Interviewer: The surface this nanobody covers is a mostly helical patch on an HPr family phosphocarrier protein from Atopobiaceae.

The target sequence is: MAEKSFQYMVTDAAGLHARPASDLSKFAKSLGSKVTLVKGDKRVDAKSVLMIMAAGVSQGNTVTFEVSGDDAEREAAELEEFCKQNL

The starting nanobody is: QVQLVESGGGVVQPGRSLRLSCAASGSISSIISMGWYRQAPGKQRELVASILSRTGETNYADSVKGRFTISRDNSKNTMYLQMNSLKPEDTAVYYCYAASLSYGYDGSLKVYKYWGQGTQVTVSS

Here is the predicted structure of the unmutated complex.
């Protein structure tokens, strides 16, 4: 099982709430890997809209995505590209 | 390697429509995202629209939402940008881009970006 992580600074004015949280959750659900969103001490399942919003991520905050699974390297790269285009 | 060729630009009056095409060739199975950027004189290149290979989900710049539509015909390896209700502010060189995922020389998986040559769109009375 492979693991890959990357950091991303959120640029959307809504942070990771409402529509950005829903979009992230949907994309993460399309991945076979486990996807963990990390902000400070909080570690949440990125496939859950409610958990994403509970992480309390605002515009300009930097978060870490941890991707774990057999295809983690590829899926982390795809997730990072998703973030650049949508968050 | 991915090659991108744009077409469909031109000069049109405000309120009219244009359809841009971007034909992709080469290592197209490695493409994870495609889209359109534009650059107006004196401005920085900006994202207009994008489409994700994995899900087909699209994203648009606020300035074009409701007027522009990105789509992809996988049988022709061609991406389109339908531009309706054109405004003078849409005047720019439009670039097709693709993000491709492939192994680098060090054996690690990397994202590579490819750009087309650009096609001029001019909206003027």

What does that patch offer?

Designer: Numbering each chain sequentially, the target presents hydrophobic Phe27 and Phe82, polar Gln85, and a charged stretch including Glu73, Arg74, Glu75, Glu78 and Glu81. Every structure and binding outcome here is predicted, not measured.

Interviewer: So if I introduce L52V and L109Y, does binding go down?

Designer: Yes, predicted binding drops sharply. In the starting binder, Leu52 in CDR2 rests on target Phe27 and Phe82, and Leu109 in CDR3 on target Glu73 and Arg74. The mutant has no reliable placement. Valine may be too short or tyrosine too bulky.

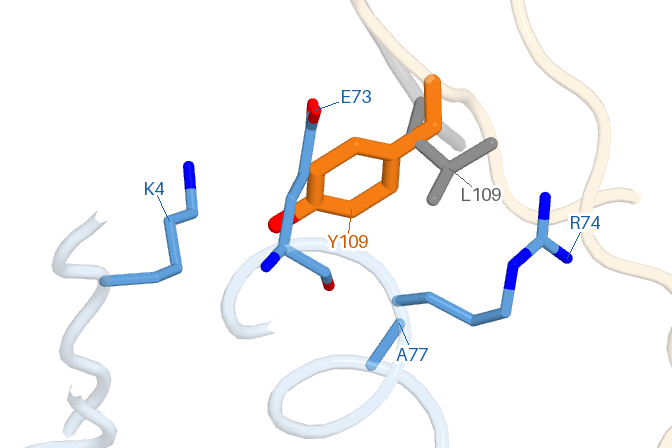
L109Y is overlaid on the earlier pose, with the old side chain gray, the new one orange, and target Lys4, Glu73, Arg74 and Ala77 blue. Dashes in these pictures mark polar contacts in a single prediction; the description keeps to bonds found in a majority of the models.

Interviewer: Any binding penalty from E57L with L109A?

Designer: None; it's a predicted bonus, and this becomes the running best. Binder Glu57 in CDR2 only grazes the target, whereas leucine meets target Phe82, plausibly burying hydrophobic surface. Binder Ala109 gives up target Arg74 but keeps the backbone hydrogen bond to Glu73. Either mutation could account for the gain.

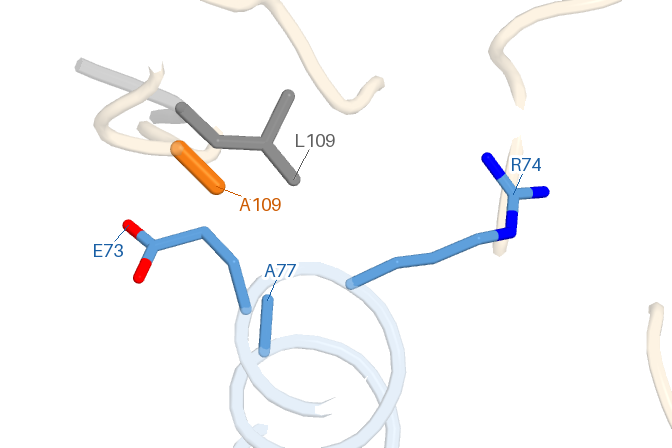
L109A is shown with target Glu73, Arg74 and Ala77.

Interviewer: Is the L52Y, T55I, N59R mutant worth synthesizing for tighter binding?

Designer: No, it's predicted to bind worse. In CDR2, Tyr52 bonds to the backbone of target Glu81 but leaves Phe27, Ile55 adds target Lys26, and Arg59 keeps the asparagine's contacts. Binder Ser50 loses its hydrogen bond to target Gln85. The losses may outweigh the gains, even a new salt bridge from binder Lys113 to target Glu81.

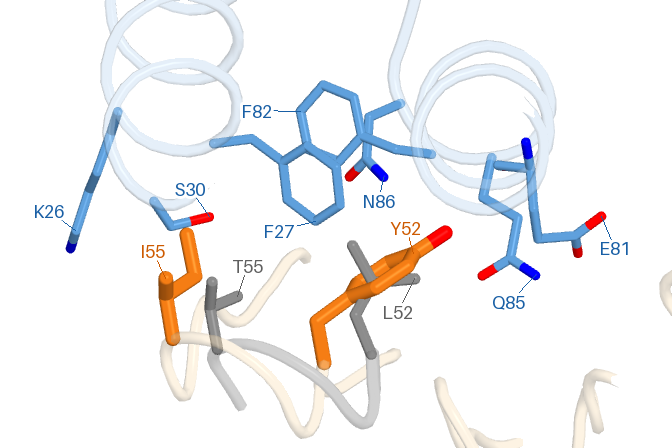
L52Y and T55I are shown with target Lys26, Phe27, Glu81, Phe82 and Gln85.

Interviewer: What impact does S108E have on binding strength?

Designer: Predicted strength is essentially unaffected, so serine stays. This CDR3 position goes from brushing target Glu73 to forming a salt bridge with target Lys4. The new negative charge also sits near Glu73, so attraction and repulsion may cancel.

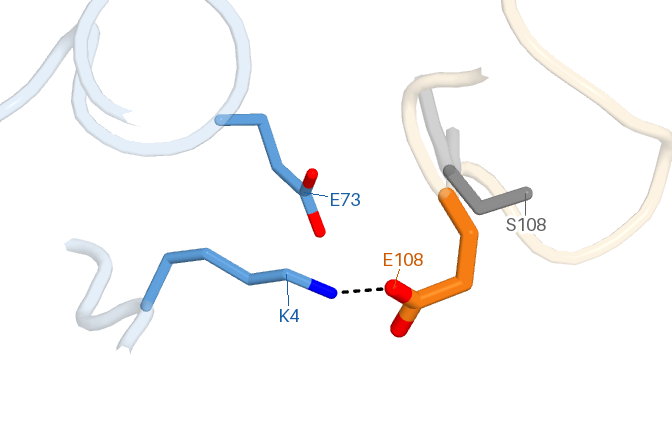
S108E is shown with target Lys4 and Glu73.

Interviewer: S33F, Y97D and Y103E together would impair recognition. True?

Designer: True, predicted recognition is severely impaired, with no dependable pose. Binder Ser33 in CDR1 hydrogen-bonds to target Gln85, which a phenylalanine side chain cannot do. The two CDR3 tyrosines make only light contact, but their acidic replacements could be repelled by target Glu81 and Glu73.

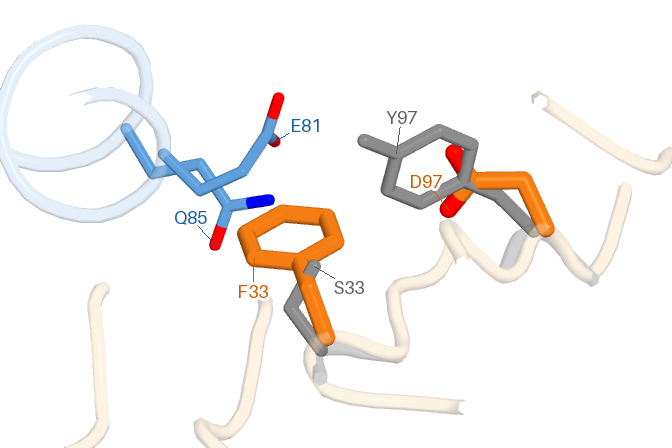
S33F and Y97D are overlaid on the earlier pose beside target Glu81 and Gln85.

Interviewer: Is N59R alone predicted to strengthen or weaken binding?

Designer: Neither; predicted binding stays about the same, and asparagine remains. Both residues hydrogen-bond to the backbone of target Gln85, while packing shifts from target Asn86 to Gln85. That suggests the earlier loss involving N59R owes more to L52Y or T55I.

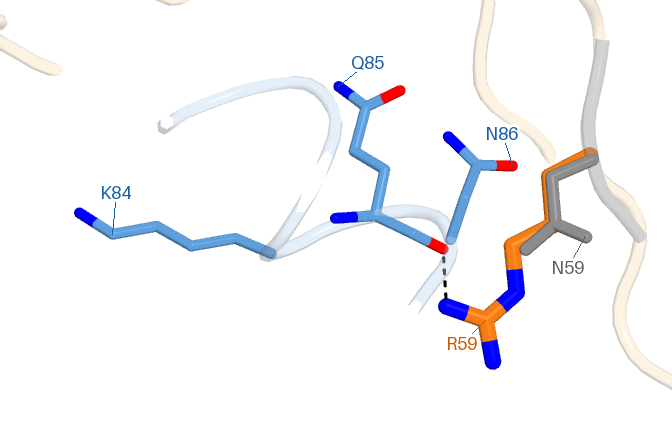
N59R is shown with target Lys84, Gln85 and Asn86.

Interviewer: If I introduce I32T, L57F and L101I, does binding go down?

Designer: Yes, predicted binding falls steeply. In the running best, Ile32 in CDR1 lies against target Glu78 and Glu81, Leu57 against target Phe82, and Leu101 in CDR3 against target Arg74. All three packing residues change at once and no credible complex emerges, so the cause is unresolved.

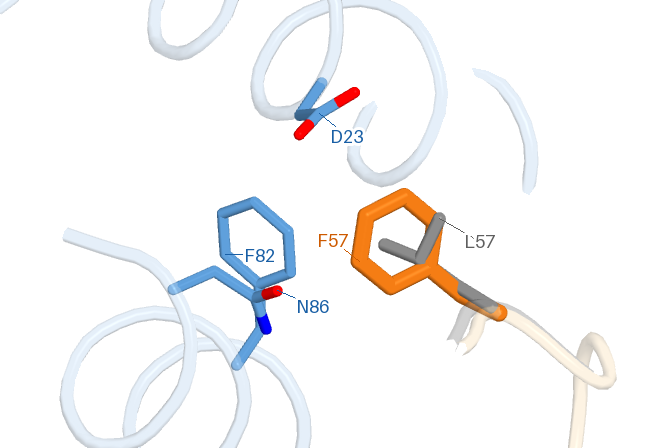
L57F is overlaid on the earlier pose beside target Asp23, Phe82 and Asn86.

Interviewer: Any penalty from L101F?

Designer: None; predicted binding improves, making this the running best. Leucine reaches only target Arg74, while the ring spans Glu73, Arg74 and Ala77. Charged side chains have hydrocarbon stems, which probably suit a broad aromatic face. Binder Ser29 and Ser33 gain hydrogen bonds to target Arg74 and Glu81 respectively, although binder Ala109 loses its bond to target Glu73.

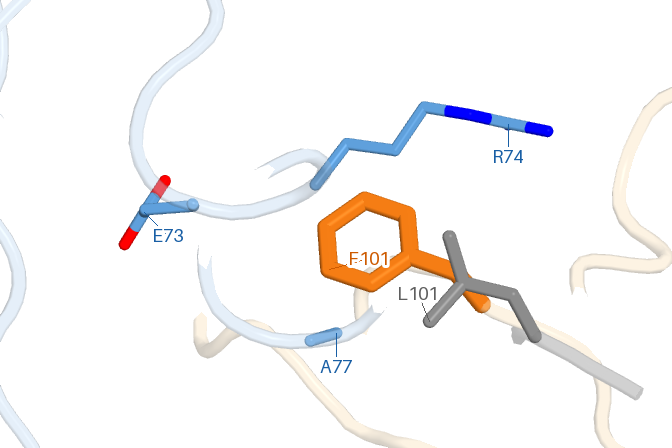
L101F is shown with target Glu73, Arg74 and Ala77.

Interviewer: Is the S29R, I31Q, S33P mutant worth making if I want tighter binding?

Designer: No, it's expected to bind far worse, and it finds no convincing position. In CDR1, Ser29 bonds through its backbone to target Arg74, which binder Ile31 skims. An arginine there might repel Arg74, while proline removes the Ser33 hydroxyl that bonds to target Glu81 and could distort the loop.

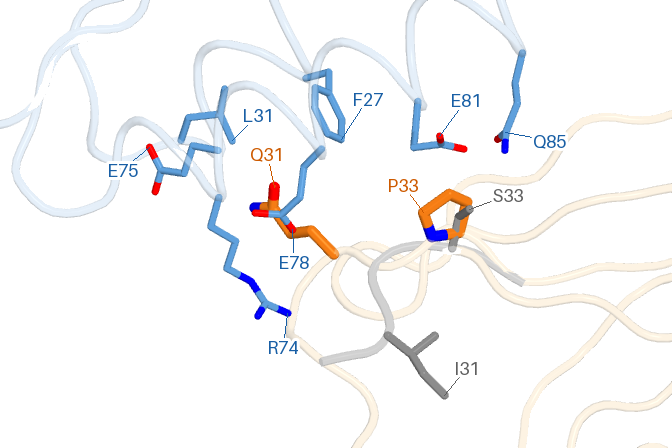
S33P and I31Q are overlaid on the earlier pose near target Arg74, Glu78, Glu81 and Gln85.

Interviewer: Identify the impact of S30D, I32V and F101I.

Designer: Predicted binding strength decreases. Binder Asp30 in CDR1 turns a glancing contact with target Arg74 into a salt bridge. However, Val32 no longer reaches target Ala77, Ile101 loses target Glu73, and binder Ser29 loses its backbone bond. The new charge pair apparently cannot repay those losses.

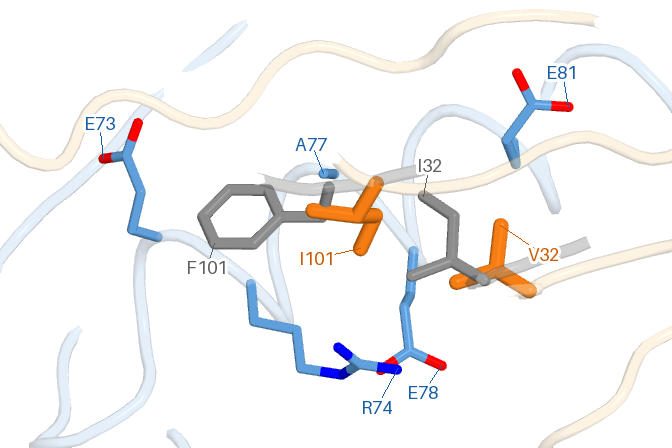
I32V and F101I are shown with target Glu73, Arg74, Ala77, Glu78 and Glu81.

Interviewer: I31W, S33H and A109E would impair recognition. True?

Designer: True, and the predicted damage is large, leaving no trustworthy pose. Tryptophan adds bulk where binder Ile31 grazes target Arg74, and histidine may crowd the spot where binder Ser33 bonds to target Glu81. Glutamate replaces an alanine lying against target Glu73, inviting repulsion. Any of these could contribute.

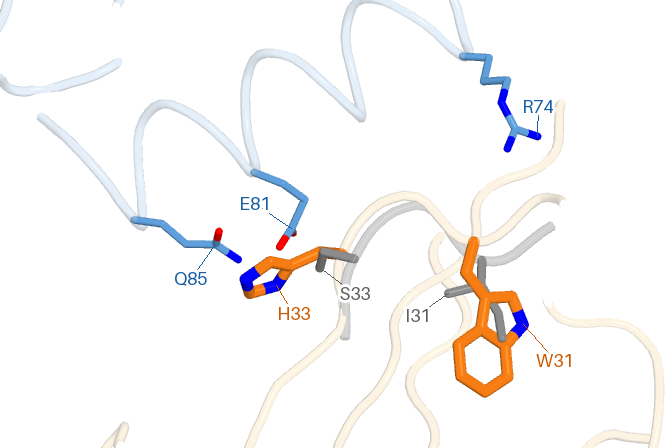
S33H and I31W are overlaid on the earlier pose beside target Arg74, Glu81 and Gln85.

Interviewer: Does L57F by itself strengthen or weaken binding?

Designer: It's predicted to weaken it. The ring keeps leucine's contact with target Phe82 and adds Asp23 and Asn86, while binder Asn59 stops packing against target Gln85. Perhaps the ring crowds a polar rim, so touching more residues brings no benefit.

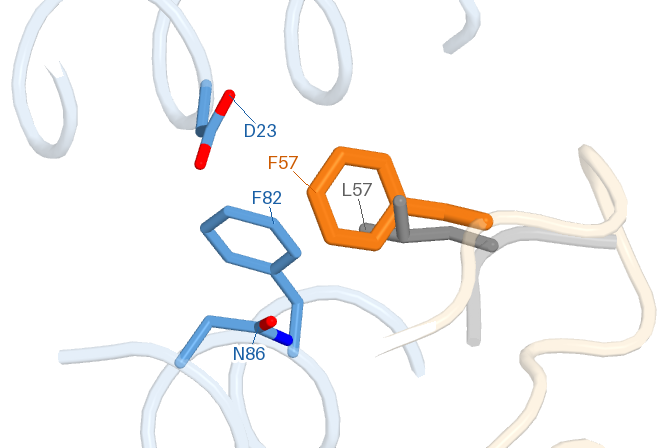
L57F is shown with target Asp23, Phe82 and Asn86.

Interviewer: So if I introduce L57I and Y97H, does binding go down?

Designer: No, predicted binding holds steady, and neither mutation is kept. Isoleucine meets target Phe82 as leucine does, suggesting either aliphatic shape serves. Binder Tyr97 hardly reaches target Glu81 and histidine makes no lasting contact, so little changes there.

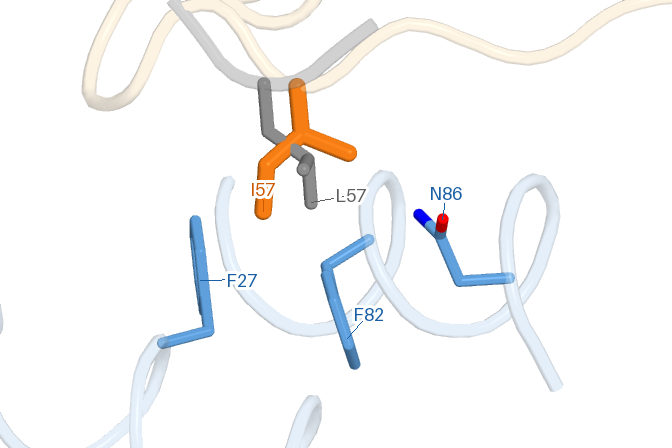
L57I is shown with target Phe27, Phe82 and Asn86.

Interviewer: Any binding penalty from A99V?

Designer: None predicted, and no bonus either, so the running best stands. Valine in CDR3 settles against target Glu81, which alanine only brushes. Meanwhile, binder Ser33 moves its hydrogen bond from target Glu81 to Gln85, so the overall effect may be an even trade.

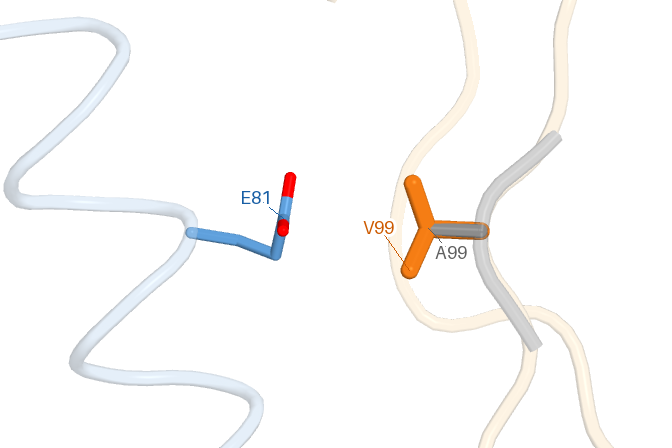
A99V is shown with target Glu81.

Interviewer: For tighter binding, is the S33D, L57V, Y103L mutant worth synthesizing?

Designer: No, predicted binding is much worse, and the complex cannot be placed with confidence. Aspartate would put a negative charge where binder Ser33 bonds to target Glu81. Valine shortens the side chain facing target Phe82, and leucine lacks the hydroxyl of binder Tyr103, a residue now hydrogen-bonded to target Glu73. Each is a plausible cost.

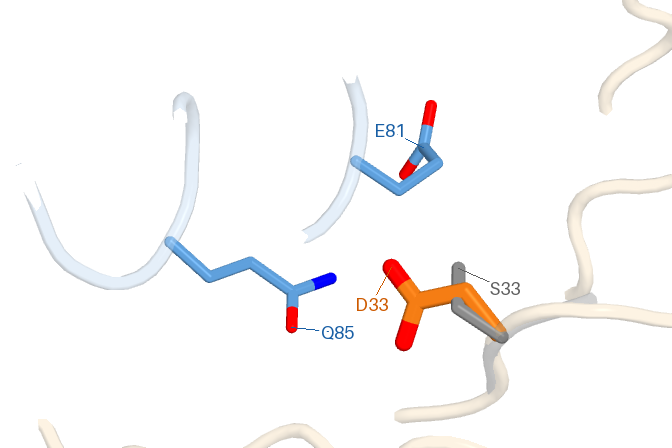
S33D is overlaid on the earlier pose beside target Glu81 and Gln85.

Interviewer: What do S29D and I32V do to binding strength?

Designer: Computed strength decreases. Binder Asp29 keeps the backbone bond to target Arg74 without adding a salt bridge. Val32 retains target Glu78 but loses Ala77 and Glu81. Both mutants containing I32V fare worse, suggesting isoleucine's extra carbon matters, though neither isolates it.

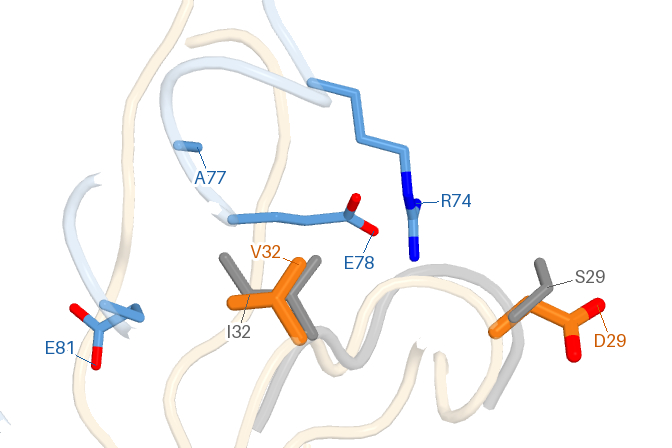
I32V and S29D are shown with target Arg74, Ala77, Glu78 and Glu81.

Interviewer: N59S, Y97I and A99V would impair recognition. True?

Designer: Not true; predicted recognition improves, and this becomes the running best. Binder Ser59 keeps the bond to the backbone of target Gln85 with less packing. Ile97 has no persistent target contact where tyrosine had a faint one, and Val99 presses against target Glu81. Since A99V alone is neutral, the gain seems to need at least one of the others, but the contacts don't explain it.

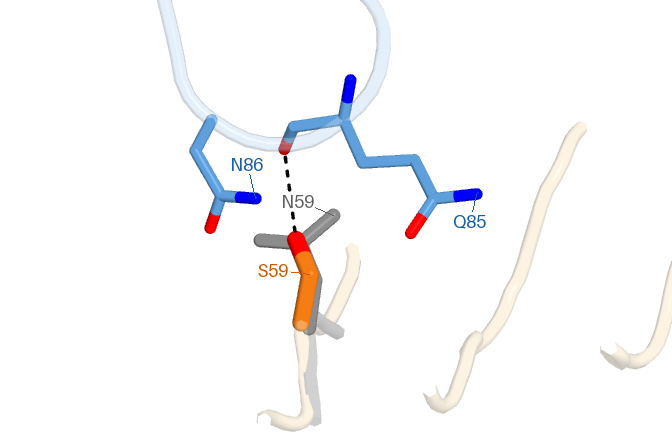
N59S is shown with target Gln85 and Asn86.

Interviewer: Which design is best overall?

Designer: That last mutant, carrying E57L, N59S, Y97I, A99V, L101F and L109A. It's predicted to bind far better than the start, with a confidently modelled interface.

Its sequence is: QVQLVESGGGVVQPGRSLRLSCAASGSISSIISMGWYRQAPGKQRELVASILSRTGLTSYADSVKGRFTISRDNSKNTMYLQMNSLKPEDTAVYYCIAVSFSYGYDGSAKVYKYWGQGTQVTVSS

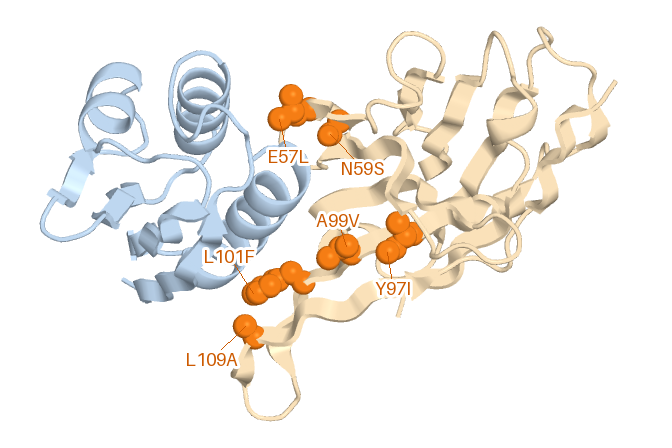
The final complex has the target pale blue, the binder pale orange, and side chains that differ from the start as orange spheres.

Interviewer: What does this target want from a binder?

Designer: The predictions favor medium aliphatic side chains over target Phe27 and Phe82: leucine at binder position 52, and leucine or isoleucine at 57. Along the target's charged helix they favor hydrophobic cover, with isoleucine at binder position 32 and phenylalanine at 101, the only gain traced to a single mutation.

Small polar residues complete the interface, with binder Ser33 bonding to target Glu81, and Ser50 and Ser59 to target Gln85. Binder Arg54 forms salt bridges with target Glu75 and Glu78, and Tyr103 bonds to target Glu73, though neither is probed alone.

The predictions argue against phenylalanine at binder position 57 and, less directly, against shrinking Ile32 or replacing Leu52. Every mutant that replaces Ser33 fares far worse, always alongside other mutations. They also give little reason to chase a salt bridge that sits beside a like charge or comes with lost packing.